# Fitting a nanobody to a prolyl isomerase pocket

A greasy pocket with a polar, partly charged rim poses a chemical puzzle. A binder has to bury nonpolar surface while displacing water from groups that are comfortable being wet. The target here has just such a site. It is a peptidyl-prolyl cis-trans isomerase from the Terrabacteria group, possibly a single domain of a larger protein.

Target sequence: MKIIKFEIILKDGKKMQAELFPELAPISVENFVNLIKNKYFDGLIFHRVIKDFMIQGGGMDVKMNEKGGLEPIKGEFSINGWNKNATNLKHLPGVLSMARTNDMNSATSQFFIVTGDASFLDGQYASFGKLSNEESLKIALEISNCETTTHDYHDDVPTEPIIIETMNLI

Starting nanobody (VHH): QVQLQESGGGLVQAGGSLRLSCTTSGFISNIFQVSWFRQAPGEEREFVGRIKTRDGSTRYADSVKGRFTISRDNAKNTFYLQMNSLKTEDTAVYYCAAKEYIGTGSYWGQGTQVTVSS

In silico complex, binder last:
């Protein structure tokens, strides 16, 4: 199966390596690759982390303002009529998937990395990649276990911002 | 896809109690937390409290701690705000809001009026 490799470099120097599966989720992968090439994620954070579940980022800056400026994409998951192999990439630890609103065709840049058994999301969100190795998964797990606070009425916000320095195709 | 409807508001004397309901429908299995907010005329919307669906944990604003309790009835897809020892300062429109597990926003109800008379 064709894969596209990339890395997430965090401001503290830690790196996560991941693989994207264009044959499973071509629209989501093409969108994400374009965002990497355009350095869209530089300076954005993982703004929502939930122990034993996932870490979510790619849309908010350190001030918790949405970056925006993107057109939404079609949701590549079964309840939206998508029956390709994307539904076979279960939401298990290390999986990358697209966040969205209640509109199934609303994903833009926000994504999450699964850190616990989130298989109840299967068929409802577009899984499009996974972390390449155990070192990367360990970093995601550490992030999911970090200290969190409330910002306004938002829960689960890391007390120390977890900043994406950049992402690179490799 | 998630819809919320508040009910149970009304007129009550200071020191009294009311229970508000927030009935949920649609893709309710995806609801991560339900929050209550209130807004008095001419003021900004104020956080009251929230309950997480995964473990039932709650958090309350200091102004209501010890007086208000949030609970749920899974069989009725309903979340409750039990308000005891009500004060005239609790007079407001009360809203419930839901956040999904993987969401970029929140769903809001239409609100229900609570009026506490002296």
């Amino acid at each position: 199966m064709k894969i596209i490799k990339f890395e997430i470099i965090l401001k503290d120097g830690k790196k996560m390596q991941a693989e994207l599966f264009p044959e499973l989720a071509p629209i989501s992968v093409e969108n994400f690759v374009n965002l990497i090439k355009n350095k869209y994620f530089d300076g954005l954070i993982f703004h929502r982390v939930i122990k034993d579940f996932m870490i979510q980022g790619g849309g908010m800056d350190v001030k918790m303002n949405e970056k925006g400026g993107l057109e939404p994409i079609k949701g590549e998951f079964s309840i939206n009529g998508w029956n390709k192999n994307a539904t076979n990439l279960k939401h298990l630890p290390g999986v990358l998937s697209m966040a969205r609103t209640n509109d199934m065709n609303s994903a833009t840049s926000q994504f999450f990395i699964v850190t616990g058994d989130a298989s109840f999301l299967d068929g409802q969100y577009a899984s499009f990649g996974k972390l390449s190795n155990e070192e990367s998964l360990k970093i995601a797990l550490e992030i999911s276990n970090c200290e969190t606070t409330t910002h306004d009425y938002h829960d689960d916000v890391p007390t120390e911002p977890i900043i994406i320095e950049t992402m690179n195709l490799i | 896809q998630v819809q919320l409807q508040e009910s149970g508001g009304g007129l009550v004397q200071a020191g009294g109690s009311l229970r508000l309901s927030c009935t949920t429908s649609g893709f309710i299995s995806n609801i991560f937390q339900v929050s209550w907010f209130r807004q008095a005329p001419g003021e900004e919307r104020e956080f009251v409290g929230r309950i997480k669906t995964r473990d039932g944990s709650t958090r309350y604003a200091d102004s209501v701690k010890g007086r208000f309790t949030i609970s749920r009835d899974n069989a009725k897809n309903t979340f409750y705000l039990q308000m005891n020892s009500l004060k005239t300062e609790d007079t407001a429109v009360y809203y419930c809001a839901a956040k999904e597990y993987i969401g970029t926003g929140s769903y809001w109800g239409q609100g229900t009026q609570v009026t506490v008379s002296s």

All the structures and binding effects described here are predicted by computation, and none has been measured. Each candidate is made from the working design, the highest-ranked sequence up to that point, and is compared with it. Numbering runs sequentially along each chain and does not follow an antibody scheme. CDR1, CDR2 and CDR3 are the nanobody's variable loops.

## The CDR3 edge and the acidic loop

Problem: The first candidate swaps an acid for a hydrocarbon in CDR3. What does Glu100→Leu do?

Solution: It ranks about the same, so the starting sequence remains the working design. The glutamate only grazes target Arg48, Thr101, Asn102 and Tyr125, while the leucine hydrogen-bonds to Arg48 through its backbone. Elsewhere, binder Phe27 gains contact with target Ile79 and binder Ile102 loses target Leu121, changes that may offset each other.

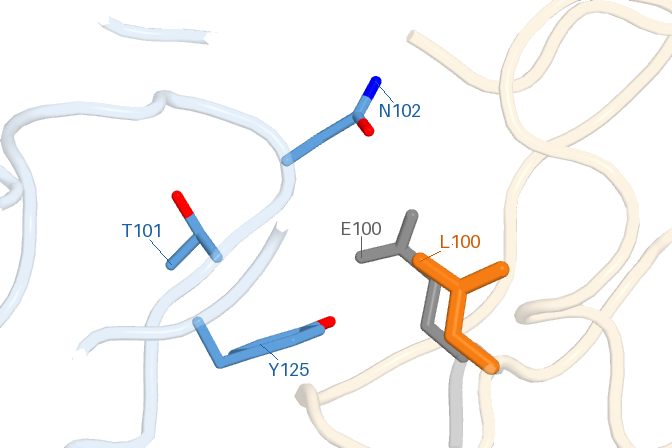
Glu100→Leu with target Thr101, Asn102 and Tyr125, showing the old side chain in gray, the new one in orange and target residues in blue. Throughout, dashed lines are the polar contacts of just the one model drawn; a bond that most other predictions lack is treated as absent in the text.

Problem: How does Arg59→Tyr fare, trading a positive charge for an aromatic ring in CDR2?

Solution: This candidate is predicted to bind worse and is dropped. Arginine rests against target Thr150, hydrogen-bonds to it and forms a salt bridge with target Asp155. The tyrosine cannot be placed reliably, so its contacts are unknown, but a neutral side chain cannot replace that charge pair.

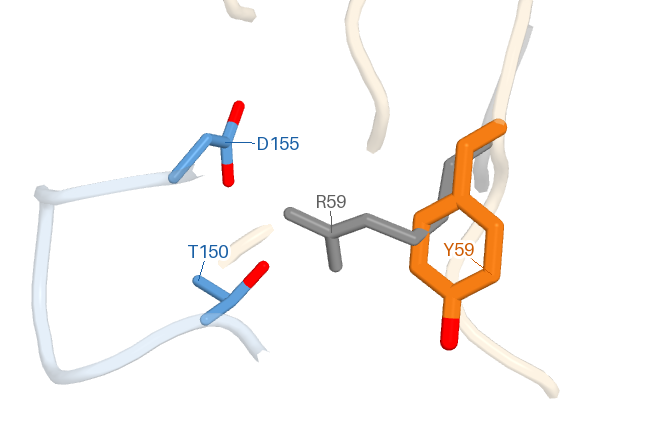
Arg59→Tyr with target Thr150 and Asp155.

Problem: What happens when Gln33→Lys adds a positive charge to CDR1?

Solution: Predicted binding is essentially unchanged, and glutamine stays. It only brushes target Asp155, whereas lysine forms a salt bridge there and a hydrogen bond to the backbone of target Tyr153. Binder Lys52, Arg59 and Thr104 also add contacts. These additions do not explain the flat result.

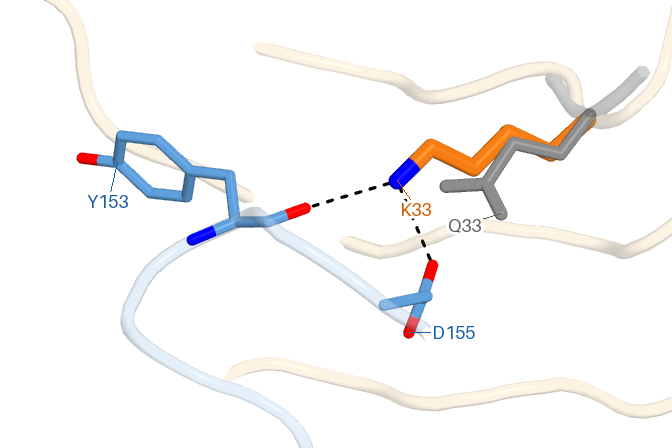
Gln33→Lys beside target Tyr153 and Asp155.

Problem: And if the same side chain shrinks, with Gln33→Ser?

Solution: The ranking again holds level, and the edit is left behind. Serine has no lasting contact with the target, which suggests that glutamine's light touch on target Asp155 contributes little.

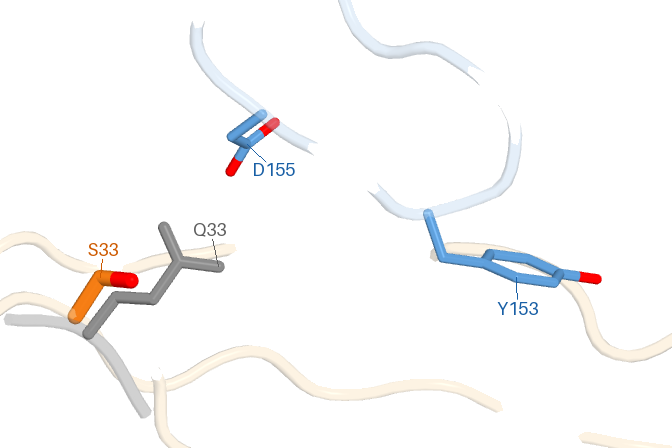
Gln33→Ser beside target Tyr153 and Asp155.

## The flanks of CDR3 and neighboring CDR1

Problem: Gly105→Glu puts an acidic side chain where CDR3 has none. What follows?

Solution: The result is a predicted gain, and this candidate becomes the working design. Glycine makes no steady contact, while glutamate lies against target Thr101. The backbone of binder Val2 also gains a hydrogen bond to target Asn102, and binder Phe27 meets target Ile79. The added surface may help seat the loop on this polar rim.

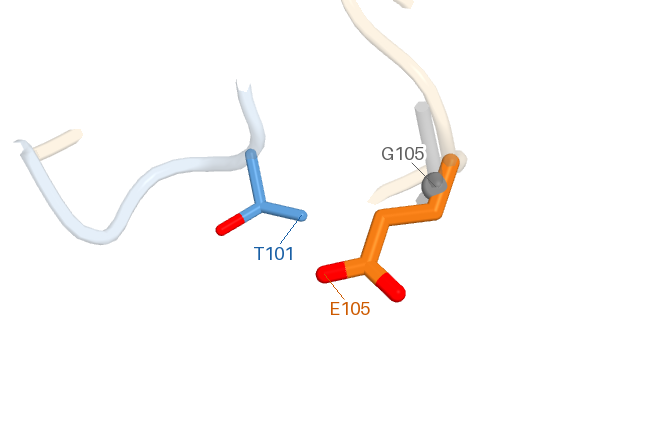
Gly105→Glu with target Thr101.

Problem: Next door, what is the effect of the larger, greasier side chain in Ser106→Leu?

Solution: It is predicted to boost binding and is carried forward. Serine has no regular partner on the target, but leucine reaches target Tyr153, a ring already touched by binder framework residues Phe37 and Phe47. Extending that hydrophobic cluster apparently outweighs two lost contacts, binder Val2 with target Asn102 and binder Phe27 with target Met104.

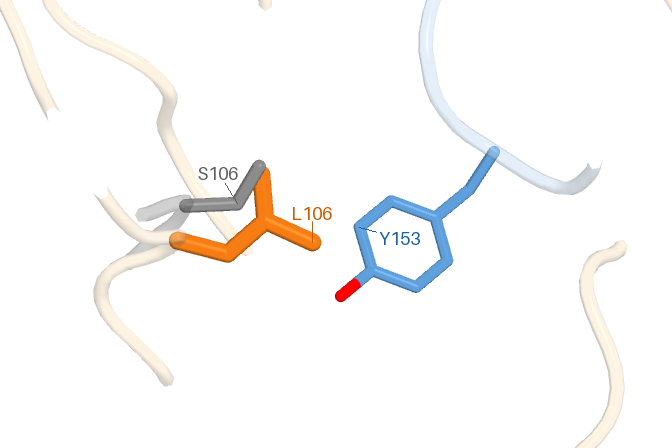
Ser106→Leu with target Tyr153.

Problem: With Glu105 and Leu106 now in the binder, how does Glu100→Leu compare?

Solution: This time it ranks higher and joins the working design. In this background, glutamate has a backbone hydrogen bond to target Arg48, and leucine instead leans on target Asn102. Binder Val2 and Phe27 recover the contacts they just lost, binder Asn30 shifts its hydrogen bond from target Gln124 to Tyr125, and binder Tyr107 loses one to the backbone of target Asn102. The value of this edit seems to depend on the rest of the loop.

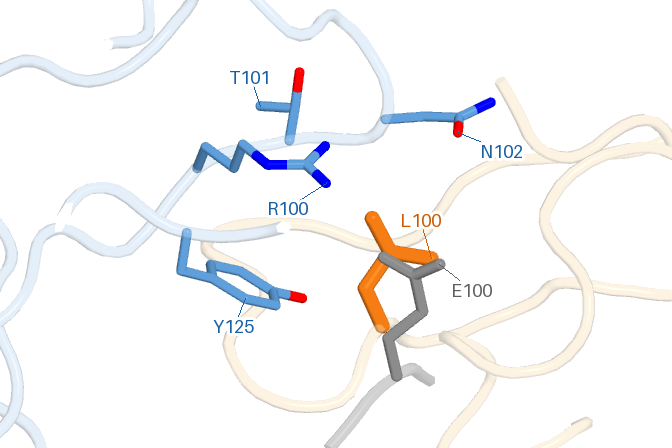
Glu100→Leu with target Arg100, Thr101, Asn102 and Tyr125.

Problem: What does Asn30→Glu, a longer and negatively charged side chain, do in CDR1?

Solution: It gives a poorer predicted binder, so asparagine remains. Asparagine sits against target Tyr125 and hydrogen-bonds to it. Glutamate exchanges this for contact with target Gln124 and a salt bridge to target Arg100. Charge pairs near water often return little energy, and this one may not repay the loss at Tyr125.

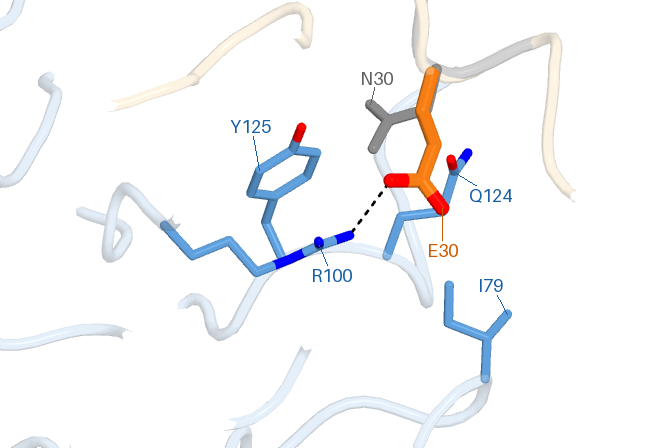
Asn30→Glu with target Ile79, Arg100, Gln124 and Tyr125.

## The pocket and its bordering arginines

Problem: Two CDR3 side chains shrink together, Ile102→Val and Tyr107→Thr. How does the pair rank?

Solution: The candidate is predicted to bind better, and both edits are kept. Valine retains isoleucine's pocket contacts with target Phe53, Ala99, Phe112 and Tyr125, along with its backbone hydrogen bonds to target Arg100 and Tyr125. It gives up target Met54 and Leu121 and picks up Gln56. Threonine touches target Asn102, as tyrosine does. The contacts offer no clear explanation, and neither edit can be credited alone.

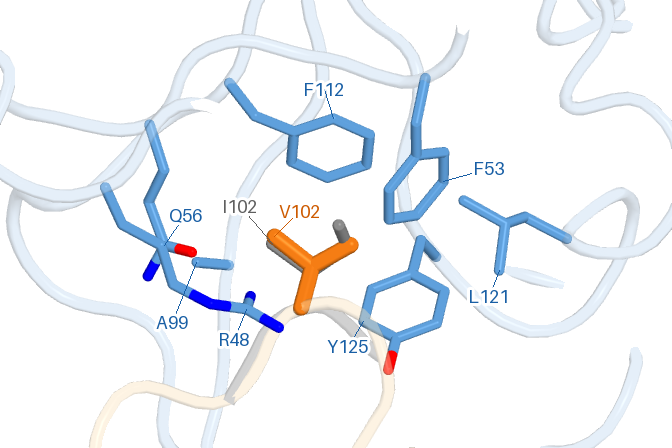
Ile102→Val among target residues including Phe53, Gln56, Ala99, Phe112, Leu121 and Tyr125.

Problem: What if Leu100→Arg brings a positive charge into CDR3?

Solution: A predicted loss follows, and leucine stays. In place of leucine's contact with target Asn102, the new arginine hydrogen-bonds to Asn102 and Tyr125, but it also lies close to the target's own Arg100. Binder Asn30 moves from target Tyr125 to Gln124. Charge repulsion, that shift or both could account for the result.

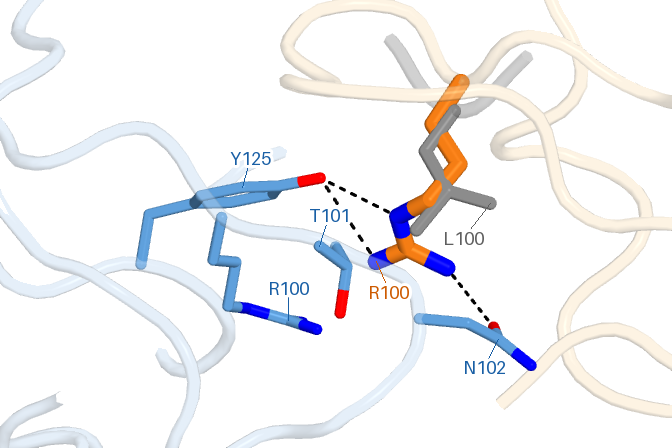
Binder Leu100→Arg with target Arg100, Thr101, Asn102 and Tyr125.

Problem: CDR1 gains one ring and loses another with Asn30→Phe and Phe32→Val. What is the net effect?

Solution: The pair ranks lower and is discarded. Binder Phe30 touches target Gln124, abandoning asparagine's hold on Tyr125. Binder Val32 loses phenylalanine's contact with target Ile50 and only skims Arg48. The salt bridge from binder Lys52 to target Asp156 also disappears. Either edit, or both, may be responsible.

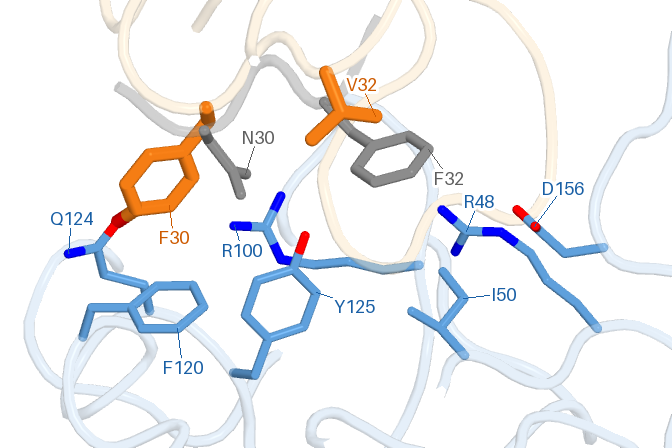
Asn30→Phe and Phe32→Val with target residues including Arg48, Ile50, Gln124, Tyr125 and Asp156.

Problem: How does the design respond to Lys99→Leu, near the start of CDR3?

Solution: It becomes a better predicted binder, and the edit is adopted. Lysine holds its positive charge near target Arg48, while leucine is neutral and hardly touches that residue. With no substantial new contact, the likely benefit is relief from repulsion.

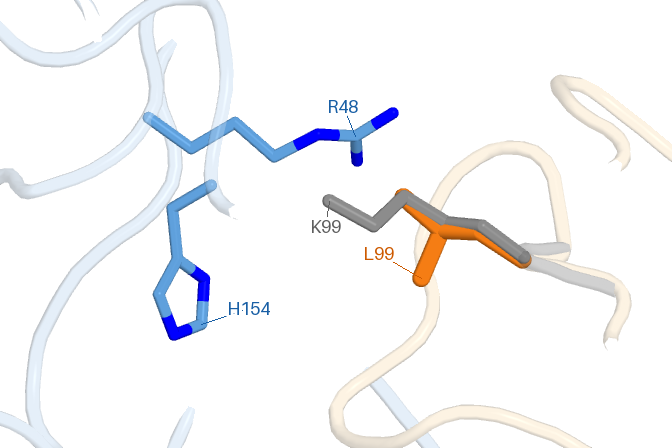
Lys99→Leu with target Arg48 and His154.

Problem: What comes of Phe32→Met, which replaces a CDR1 ring with a flexible nonpolar chain?

Solution: The edit is predicted to diminish binding and is not kept. In the working design, phenylalanine spans target Arg48 and Ile50, but methionine holds only Ile50. A broad, flat ring probably covers this patch more fully.

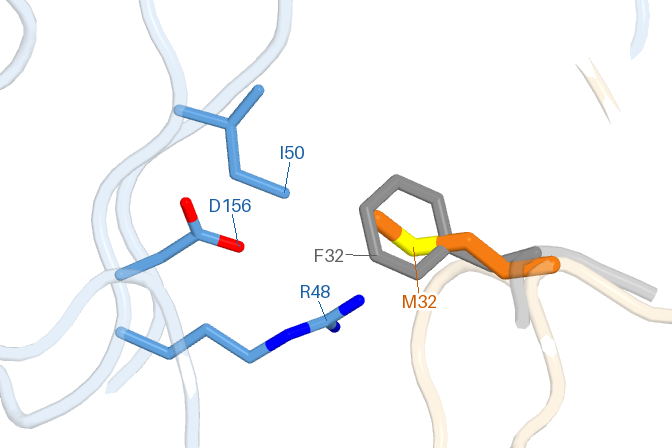
Phe32→Met with target Arg48, Ile50 and Asp156.

Problem: Tyr101→Trp enlarges an aromatic side chain in CDR3. Where does it land?

Solution: It ranks roughly level with the working design, which keeps tyrosine. Both rings lie against target Phe53, Phe120 and Leu121, and both backbones hydrogen-bond to target Arg48. The larger ring finds no new partner, and binder Phe27 loses touch with target Ile79.

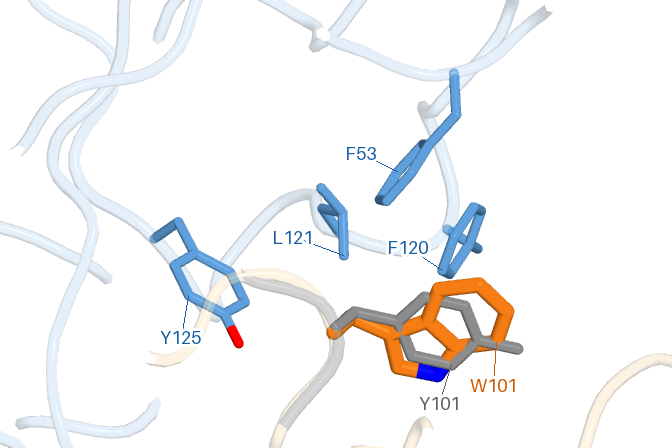
Tyr101→Trp with target Phe53, Phe120, Leu121 and Tyr125.

## The outer loops and the pocket floor

Problem: How does an aromatic ring compare with the acid in CDR3, through Glu105→Tyr?

Solution: Tyrosine is predicted to bind worse, so glutamate stays. The ring keeps the contact with target Thr101 and adds both packing and a hydrogen bond with target Glu66. The contacts alone do not account for the loss.

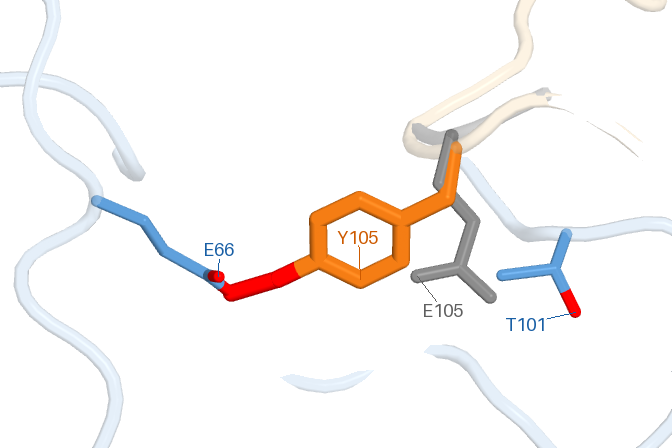
Glu105→Tyr with target Glu66 and Thr101.

Problem: What difference does one more carbon make, in Val102→Leu?

Solution: There is no appreciable change in predicted binding, and valine is retained. Leucine trades target Gln56 for Leu121 while preserving the other pocket contacts and the backbone hydrogen bonds. The pocket appears to accept more than one branched hydrocarbon.

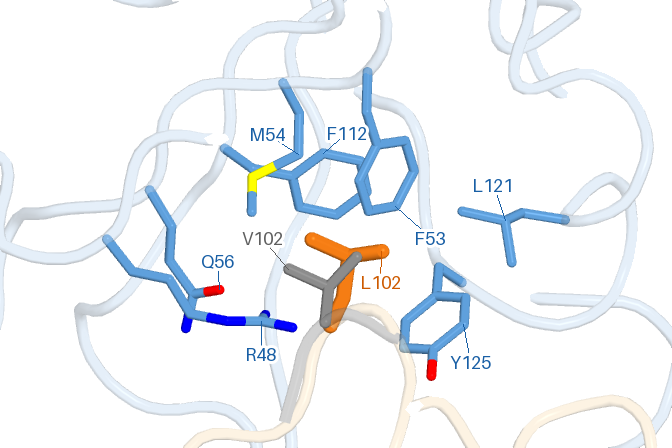
Val102→Leu among target residues including Phe53, Met54, Gln56, Phe112 and Leu121.

Problem: Back in CDR2, what does the bulky ring of Arg59→Trp do?

Solution: This candidate ranks lower and is set aside. Arginine touches target Thr150, hydrogen-bonds to the backbone of target Tyr153 and pairs with Asp155. Tryptophan makes no persistent contact. As with tyrosine here, the missing charge is a plausible cause.

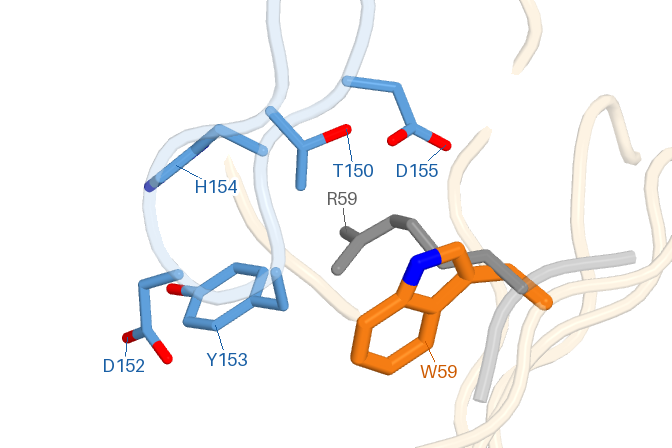
Arg59→Trp with target Thr150, Asp152, Tyr153, His154 and Asp155.

Problem: Arg59→Ser and Val102→Lys remove a positive charge from CDR2 and add one to CDR3. How does that exchange fare?

Solution: The predicted loss is large, and neither edit is kept. Serine loses all of arginine's contacts. Lysine still occupies the pocket, but carries a charge among nonpolar side chains and close to target Arg48. Backbone hydrogen bonds from binder position 102 to target Tyr125 and from binder Gly103 to target Gln56 vanish. Both edits look costly, though their shares cannot be separated.

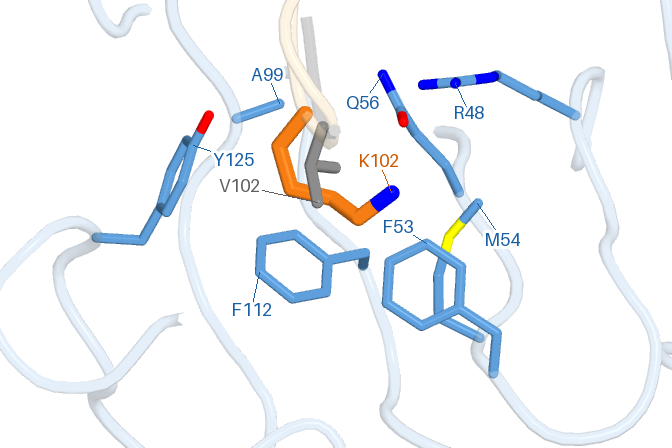
Val102→Lys among target residues including Arg48, Phe53, Met54, Gln56 and Tyr125.

## The whole interface

The best design overall carries Lys99→Leu, Glu100→Leu, Ile102→Val, Gly105→Glu, Ser106→Leu and Tyr107→Thr. It is predicted to bind far better than the start, and its interface is modelled with confidence.

Final nanobody: QVQLQESGGGLVQAGGSLRLSCTTSGFISNIFQVSWFRQAPGEEREFVGRIKTRDGSTRYADSVKGRFTISRDNAKNTFYLQMNSLKTEDTAVYYCAALLYVGTELTWGQGTQVTVSS

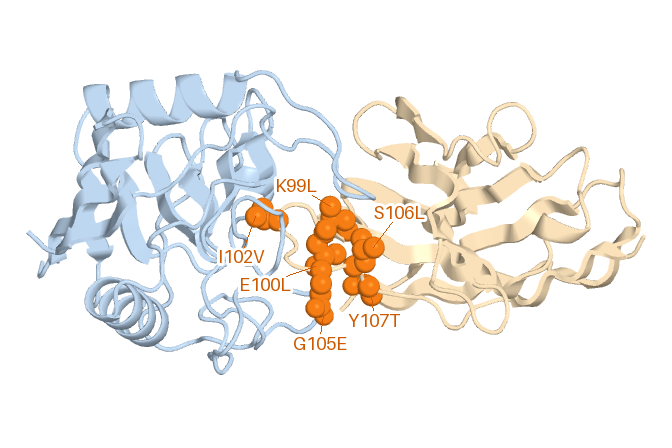
The final complex, with the target in pale blue, the binder in pale orange and side chains that differ from the start as orange spheres.

At the center, the predictions favor a CDR3 that combines nonpolar side chains with backbone hydrogen bonds. Binder position 102 suits a branched hydrocarbon such as valine or leucine, and position 101 accepts tyrosine or tryptophan against target Phe53, Phe120 and Leu121. The backbone of binder residues 101 to 104 engages target Arg48, Gln56, Arg100 and Tyr125.

Around that core, they favor neutral leucines at binder positions 99 and 100, and glutamate over glycine or tyrosine at 105. Binder Leu106 joins Phe37 and Phe47 around target Tyr153. In CDR1, the preferred residues are the compact, polar Asn30 against target Tyr125 and the aromatic Phe32 across target Arg48 and Ile50.

Positive charge is favored facing the target's acidic loop, where binder Arg50 and Arg59 pair with Asp155 and binder Lys52 with Asp156, although another lysine at binder position 33 adds no clear benefit. The predictions argue against replacing binder Arg59, and against positive charge near target Arg48 and Arg100, meaning binder positions 99, 100 and probably 102. They also give little reason to add a salt bridge or hydrogen bond for its own sake, especially if it displaces an existing fit.